The target is a bacterial replication initiator A N-terminal domain-containing protein.

Target sequence: MNEENVMTTNEMNREERMPFFRIPKVILTDEKYVGLSEDAMLLYGILLDRRSLSERNDWRDKKGDVFVYCTLETIQMTLRCAHQKATKLLMELEKVGLIRRKKQGLGRPAKIYVADISALSA

Starting nanobody binder, numbered sequentially: QVQLVESGGGLVQPGGSLRLSCVDSRSTISGNISNWYRQAPGKERELVAALLPNGITDYADSVKGRFTISRDNAKNTVYLQMRDLKPEDTAVYYCNLVDPLRNRSSPWGQGTQVTVSS

Modelled complex:
Amino acid sequence: MNEENVMTTNEMNREERMPFFRIPKVILTDEKYVGLSEDAMLLYGILLDRRSLSERNDWRDKKGDVFVYCTLETIQMTLRCAHQKATKLLMELEKVGLIRRKKQGLGRPAKIYVADISALSA
Amino acid sequence: QVQLVESGGGLVQPGGSLRLSCVDSRSTISGNISNWYRQAPGKERELVAALLPNGITDYADSVKGRFTISRDNAKNTVYLQMRDLKPEDTAVYYCNLVDPLRNRSSPWGQGTQVTVSS
Repeated sequence: MNEENVMTTNEMNREERMPFFRIPKVILTDEKYVGLSEDAMLLYGILLDRRSLSERNDWRDKKGDVFVYCTLETIQMTLRCAHQKATKLLMELEKVGLIRRKKQGLGRPAKIYVADISALSA
Repeated sequence: QVQLVESGGGLVQPGGSLRLSCVDSRSTISGNISNWYRQAPGKERELVAALLPNGITDYADSVKGRFTISRDNAKNTVYLQMRDLKPEDTAVYYCNLVDPLRNRSSPWGQGTQVTVSS
């Protein structure tokens, strides 16, 4: 059998050699986003990258919408920030419509829906 | 090389139970999101259950209350306990692991067939 890792290895090799994520330039130019902090823009780029992973793993709700599992702990570790800042950054993104959070009740993780505004300009 | 192996499927009558297992011979399941999916003939693969590293679980509405995802880190095994099985649960079941910090996921295995006779 050919390596089942050929696709995964190729994806990992590209990401490991020069990993990056993208932030749509419109966030810097459209007045709708003028209130976003630099750290919120960074978090949005991280969440867009997570959205791509979710697509590959078929993390979709009943409507077919892609969602992300991303905890405050993960955000704190990734951005090296305190809990209160991680919460603030998520609120900034929600306020401008770049994400939507769906709480699922007691003991269930929130689902984060990330708007991929770059796909609208394709 | 990471290879997940699913097992525990079979033929069961409606109302019956099965426990699926997913073993990772090469890597540690702790620190990853553990997932179970299913794919019925002619349908798209769907997420059935997720277990986050902090122990929080999530389930598809169609299986909530009937299925339980768990893991045993010492055995490096993820489980899906299925109870009150219904004909609509008939599918090939797959597991995978997702590394949330490195944005990577394991390749798909061969899966294990669950058939619930009507």

All structures and binding effects here are computed predictions, not experimental measurements.

## Mutant 1

Problem: How does p.Asn103Gly, in the binder's CDR3, compare with the starting design?

Solution: It is a far poorer predicted binder. Asn103 hydrogen-bonds to target Asp49 and Arg50 and rests against Arg50 and Leu53. Glycine removes that side chain, and no reliable pose emerges in this background. The starting design remains the incumbent, the best so far, on which each edit is made.

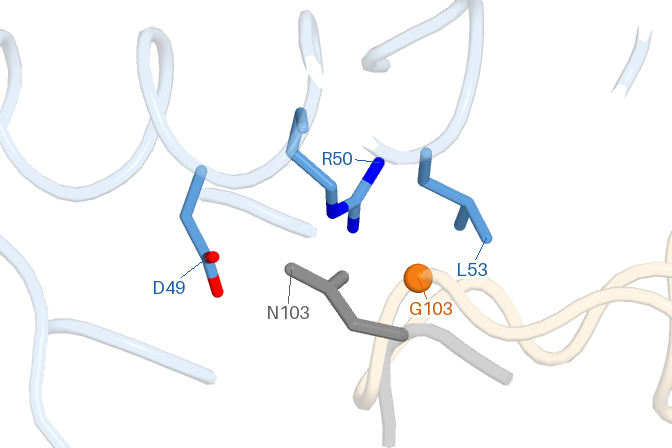
The edit p.Asn103Gly overlaid on the incumbent's pose, with the old residue gray, the new orange, and target Asp49, Arg50 and Leu53 blue. Dashes in these pictures mark polar contacts in a single prediction; the text counts only contacts that most of the models share.

## Mutant 2

Problem: What does p.Arg104Pro do in CDR3?

Solution: Predicted binding is greatly reduced. Arg104 forms a salt bridge with target Glu16. Proline removes the charge and restricts the backbone, either of which may explain why this mutant cannot be placed with confidence.

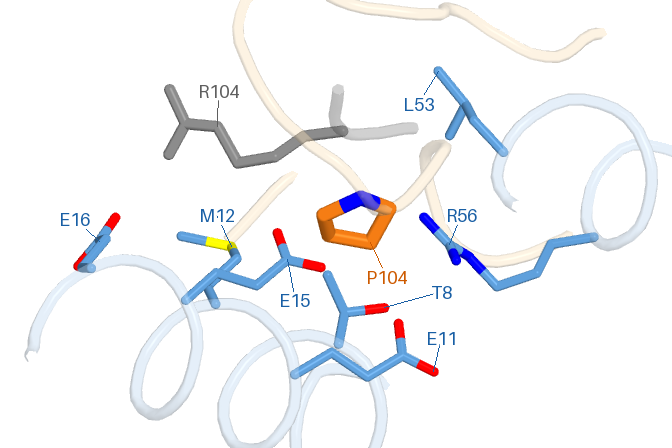
The edit p.Arg104Pro on the incumbent's pose, near target Glu15 and Glu16.

## Mutant 3

Problem: How does the CDR3 edit p.Ser105Leu fare?

Solution: It ranks lower. The serine hydroxyl hydrogen-bonds to target Asn57, which leucine's hydrocarbon side chain cannot do. That loss is a plausible cause, though the new pose is uncertain.

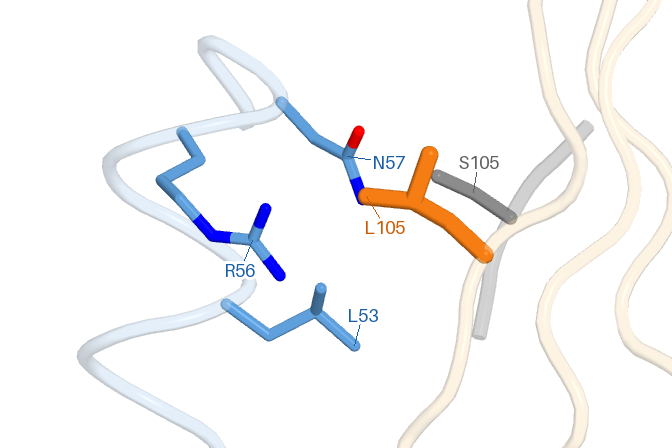
The edit p.Ser105Leu beside target Leu53, Arg56 and Asn57.

## Mutant 4

Problem: What follows from p.Asp58Thr in CDR2?

Solution: A much weaker binder is expected. Binder Asp58 hydrogen-bonds to target Tyr69 and Gln104, lies against Tyr69 and Pro109, and forms salt bridges with Arg108 and Lys111. Neutral threonine probably cannot sustain this network, and no dependable pose results.

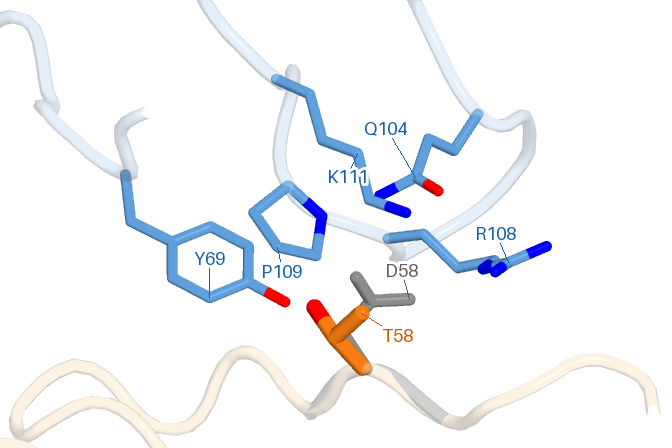
The edit p.Asp58Thr on the incumbent's pose, near target Tyr69, Arg108 and Lys111.

## Mutant 5

Problem: Where does p.Asn96Pro, in CDR3, rank?

Solution: It ranks lower than the incumbent. Binder Asn96 hydrogen-bonds to target Asn57. Proline lacks the side-chain amide and may also distort the loop's base, but the mutant's placement is unresolved.

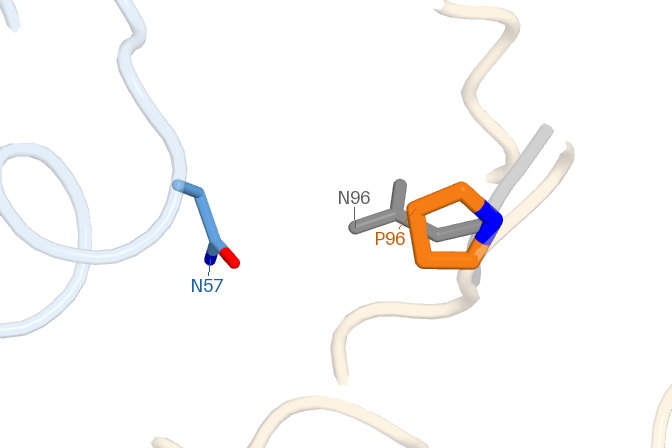
The edit p.Asn96Pro beside target Asn57.

## Mutant 6

Problem: What is the effect of p.Asn103Pro in CDR3?

Solution: It is predicted to diminish binding sharply. Proline cannot reproduce asparagine's hydrogen bonds to target Asp49 and Arg50, and its ring may force an unsuitable loop shape. No trustworthy pose is available to check this.

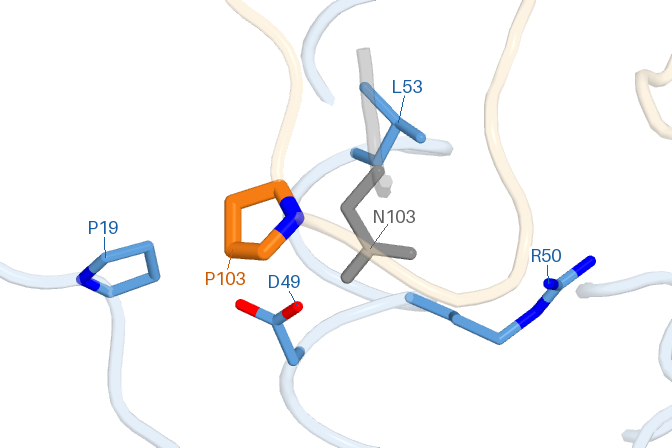
The edit p.Asn103Pro among target Pro19, Asp49, Arg50 and Leu53.

## Mutant 7

Problem: How does CDR2 respond to p.Asp58Tyr?

Solution: The mutant ranks far lower, with no clear binding geometry. Tyrosine can hydrogen-bond, but it cannot replace the salt bridges to target Arg108 and Lys111, and its bulk may crowd the site.

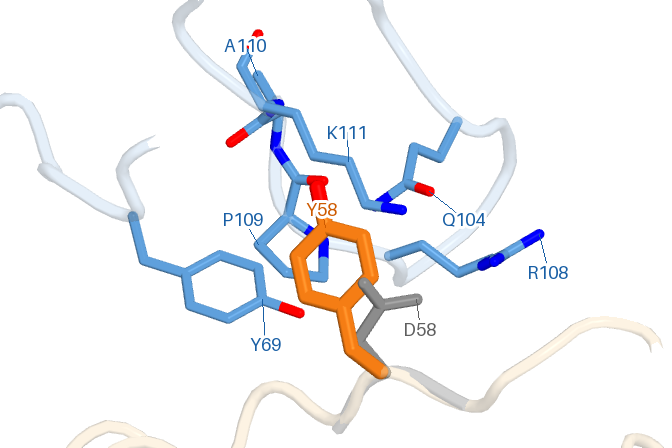
The edit p.Asp58Tyr on the incumbent's pose, near target Tyr69, Arg108 and Lys111.

## Mutant 8

Problem: What does p.Ile56Met do in CDR2?

Solution: It is predicted to boost binding, and this mutant becomes the incumbent. Isoleucine contacts target Arg108 and Pro109; methionine keeps both and adds Gly107. Its longer, unbranched side chain probably follows this target loop more closely.

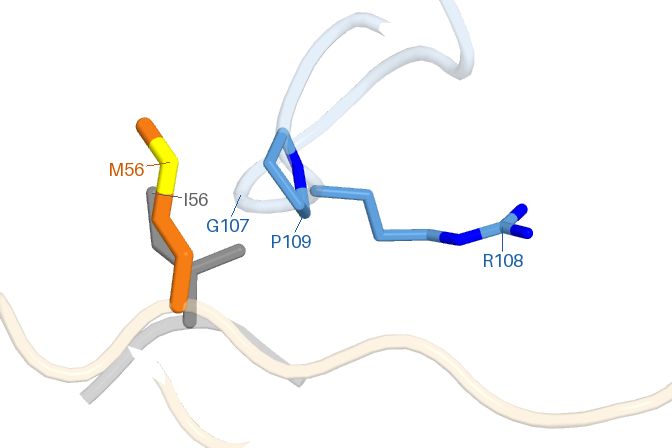
The edit p.Ile56Met beside target Gly107, Arg108 and Pro109.

## Mutant 9

Problem: With binder Met56 carried forward, how does p.Ala50Met in CDR2 fare?

Solution: It is a poorer predicted binder. Alanine touches target Tyr69, while methionine also reaches Trp59. CDR3 gains contacts with target Arg50 and Arg56, but binder Asn35 and Tyr37 lose their packing against target Trp59, and Tyr37 against target Asn57. The larger side chain seems to displace useful neighbors.

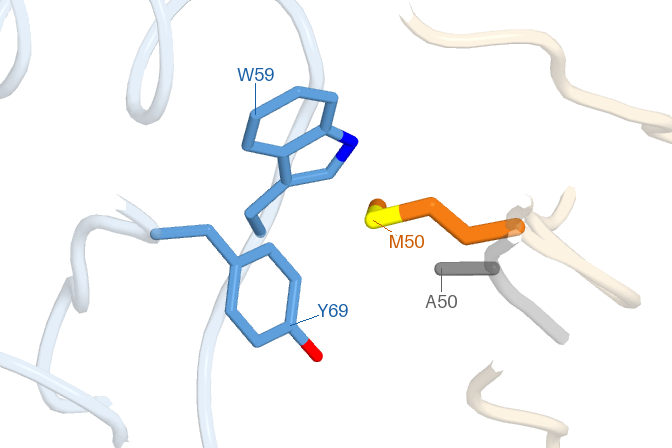
The edit p.Ala50Met beside target Trp59 and Tyr69.

## Mutant 10

Problem: What happens when p.Ser105Glu adds a charge to CDR3?

Solution: Predicted binding is reduced. A salt bridge with target Arg56 replaces the hydrogen bond to target Asn57, and the binder's Asn103 backbone also bonds to Arg56. However, binder Tyr37 loses packing against target Asn57 and Trp59, and binder Arg45 loses its salt bridge with target Asp58. These losses apparently outweigh the gains.

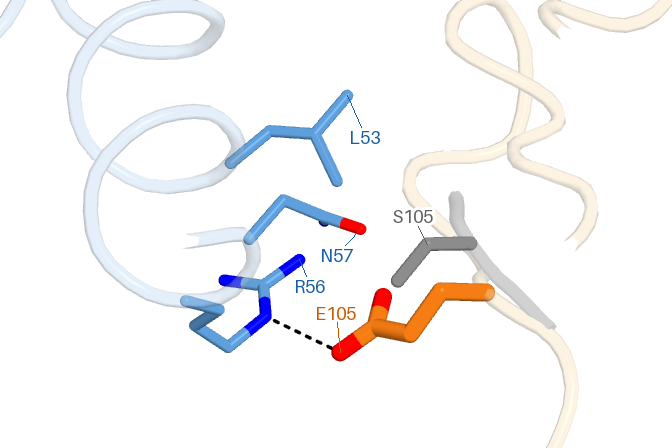
The edit p.Ser105Glu beside target Leu53, Arg56 and Asn57.

## Mutant 11

Problem: How does p.Leu52Ile, an isomer swap in CDR2, compare?

Solution: A weaker binder is expected. Both side chains sit against target Tyr69 and Pro109, so local contacts do not explain the result. Elsewhere, binder Pro100 loses a backbone hydrogen bond to target Arg50, perhaps reflecting a small shift in fit.

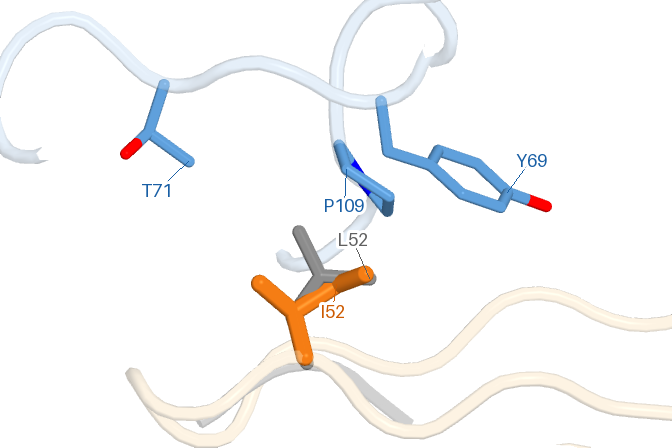
The edit p.Leu52Ile near target Tyr69, Thr71 and Pro109.

## Mutant 12

Problem: What follows from p.Leu101Phe in CDR3?

Solution: The mutant ranks lower. Leucine meets target Met77, whereas phenylalanine meets Thr74. Binder Pro100 gains packing against target Arg50, and binder Asn103 gains a backbone bond to target Arg56 but loses its packing against Arg50 and its bond to the Asp49 backbone. The ring may reposition the loop unfavorably.

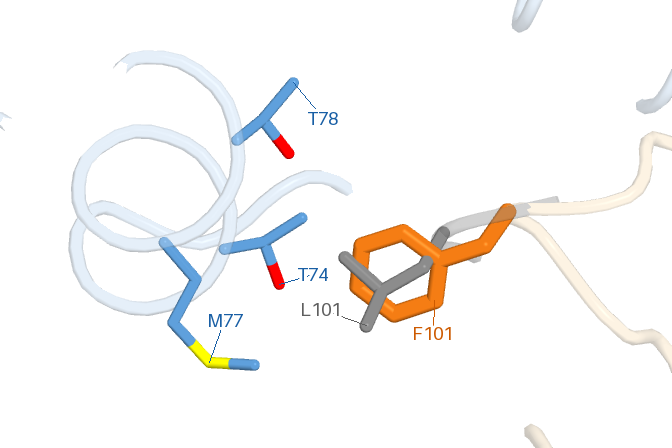
The edit p.Leu101Phe near target Thr74, Met77 and Thr78.

## Mutant 13

Problem: Where does p.Asp58Phe, in CDR2, rank?

Solution: It ranks far lower and yields no convincing pose. Phenylalanine offers neither aspartate's hydrogen bonds to target Tyr69 and Gln104 nor its salt bridge with Lys111. Nonpolar bulk appears to be a poor substitute.

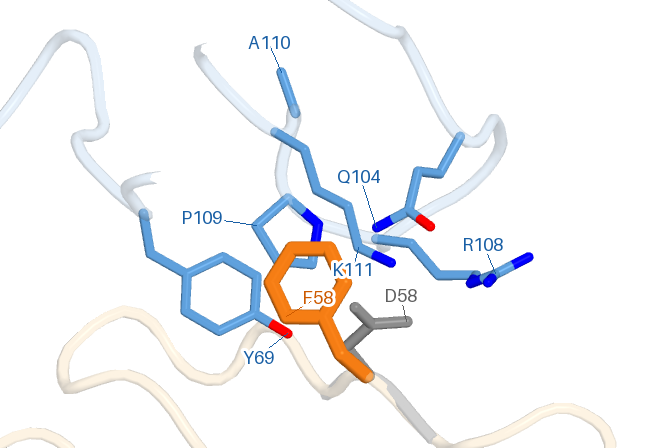
The edit p.Asp58Phe on the incumbent's pose, near target Tyr69, Gln104 and Lys111.

## Mutant 14

Problem: What does p.Asn103Phe do in CDR3?

Solution: It is predicted to diminish binding. The ring lies against target Ile46, Asp49 and Arg50, giving up asparagine's hydrogen bonds to Asp49 and contact with Leu53. Binder Asn96 also loses its bond to target Asn57, suggesting that the bulk disturbs the loop.

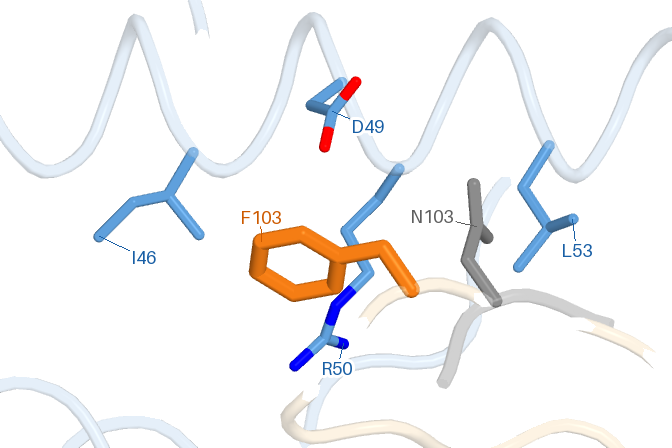
The edit p.Asn103Phe among target Ile46, Asp49, Arg50 and Leu53.

## Mutant 15

Problem: How does the CDR2 edit p.Asp58Pro fare?

Solution: It is a far poorer predicted binder, with an uncertain pose. Proline has no carboxylate to engage target Tyr69, Gln104 and Lys111. Threonine, tyrosine and phenylalanine lack it too, which suggests a shared cause.

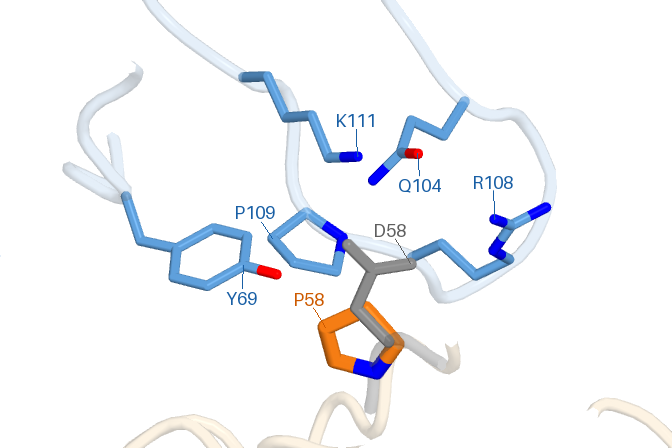
The edit p.Asp58Pro on the incumbent's pose, near target Tyr69, Gln104 and Lys111.

## Mutant 16

Problem: What is the effect of p.Thr57Asn in CDR2?

Solution: Predicted binding is improved, making this the incumbent. Threonine only grazes target Gly107, Arg108 and Pro109, while binder Asn57 forms a backbone-to-backbone hydrogen bond with Gly107. The side chain's role is therefore indirect, and the bond need not be what drives the gain.

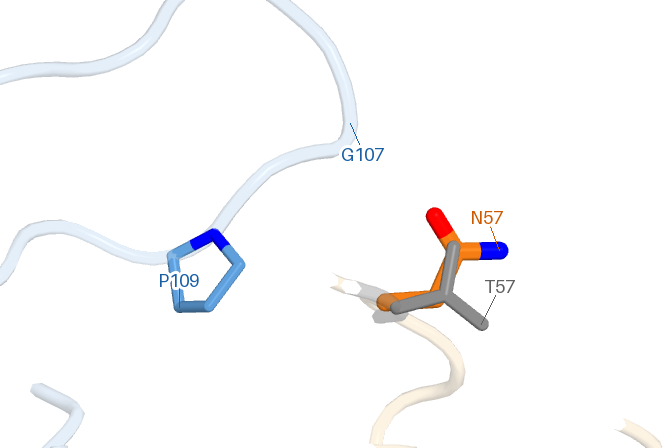
The edit p.Thr57Asn beside target Gly107 and Pro109.

## Mutant 17

Problem: How does p.Asn57Leu, at the same binder position, compare?

Solution: Predicted binding is essentially unchanged, so the incumbent keeps Asn57. Leucine loses the backbone bond and merely brushes target Gly107, Arg108 and Pro109. That bond thus seems dispensable, and the contacts leave asparagine's advantage over threonine unexplained.

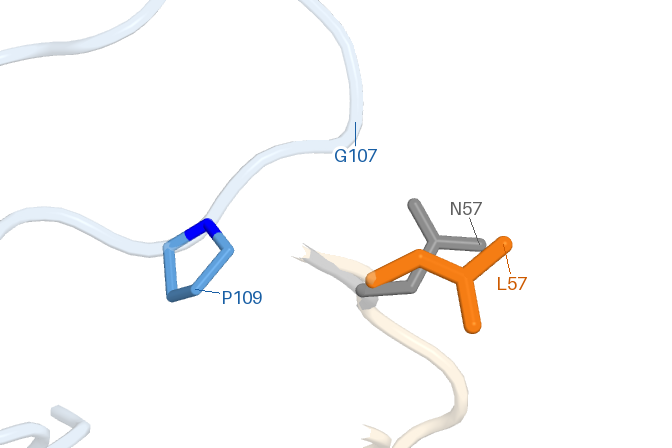
The edit p.Asn57Leu beside target Gly107 and Pro109.

## Mutant 18

Problem: What does p.Asn103Gly do in the incumbent's CDR3?

Solution: A stronger binder is expected, and the edit is kept. Glycine gives up the hydrogen bonds to target Asp49 and Arg50 and scarcely contacts them or Leu53, but binder Leu101 gains a backbone hydrogen bond to target Arg50. Added flexibility may let the loop settle differently. The same edit ranked far lower before the binder carried Met56 and Asn57, a reversal the contacts do not explain.

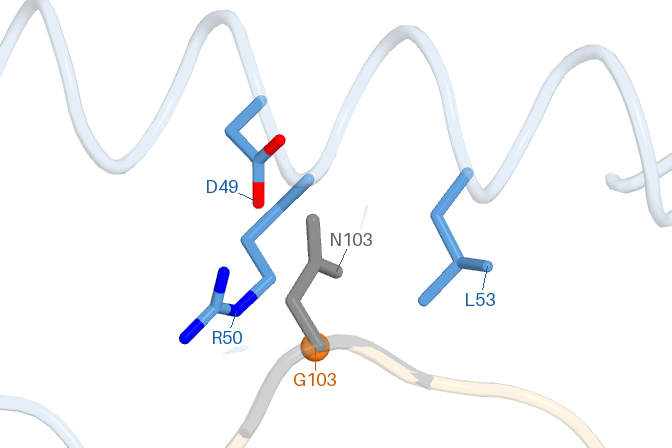
The edit p.Asn103Gly beside target Asp49, Arg50 and Leu53.

## What this target wants

The best design combines p.Ile56Met, p.Thr57Asn and p.Asn103Gly. It ranks far higher than the start and has a confidently predicted interface.

Final sequence: QVQLVESGGGLVQPGGSLRLSCVDSRSTISGNISNWYRQAPGKERELVAALLPNGMNDYADSVKGRFTISRDNAKNTVYLQMRDLKPEDTAVYYCNLVDPLRGRSSPWGQGTQVTVSS

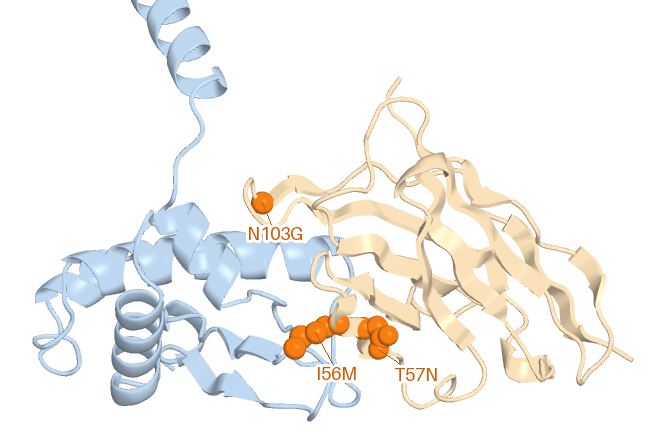
The final complex, with the target pale blue, the binder pale orange and the changed side chains as orange spheres.

In CDR2, the predictions favor aspartate at binder position 58, facing target Tyr69, Gln104 and Lys111. Nearby they favor the binder's small Ala50, aliphatic Leu52 and flexible Met56, with asparagine or leucine at 57. Target Trp59 is surrounded by binder Ile33, Asn35, Tyr37, Leu47 and Val98, a largely hydrophobic cluster that no edit tests directly.

In CDR3, they favor the binder's polar Asn96 and Ser105 for target Asn57, Leu101 for the target helix bearing Thr74 and Met77, and arginine over proline at 104. Glycine at 103 is favored only in the background with both CDR2 edits.

The predictions argue against removing the binder's charge at 58, placing proline at 96, 103 or 104, and adding bulk at 50, 101, 103 or 105, where new contacts can come at the cost of existing ones.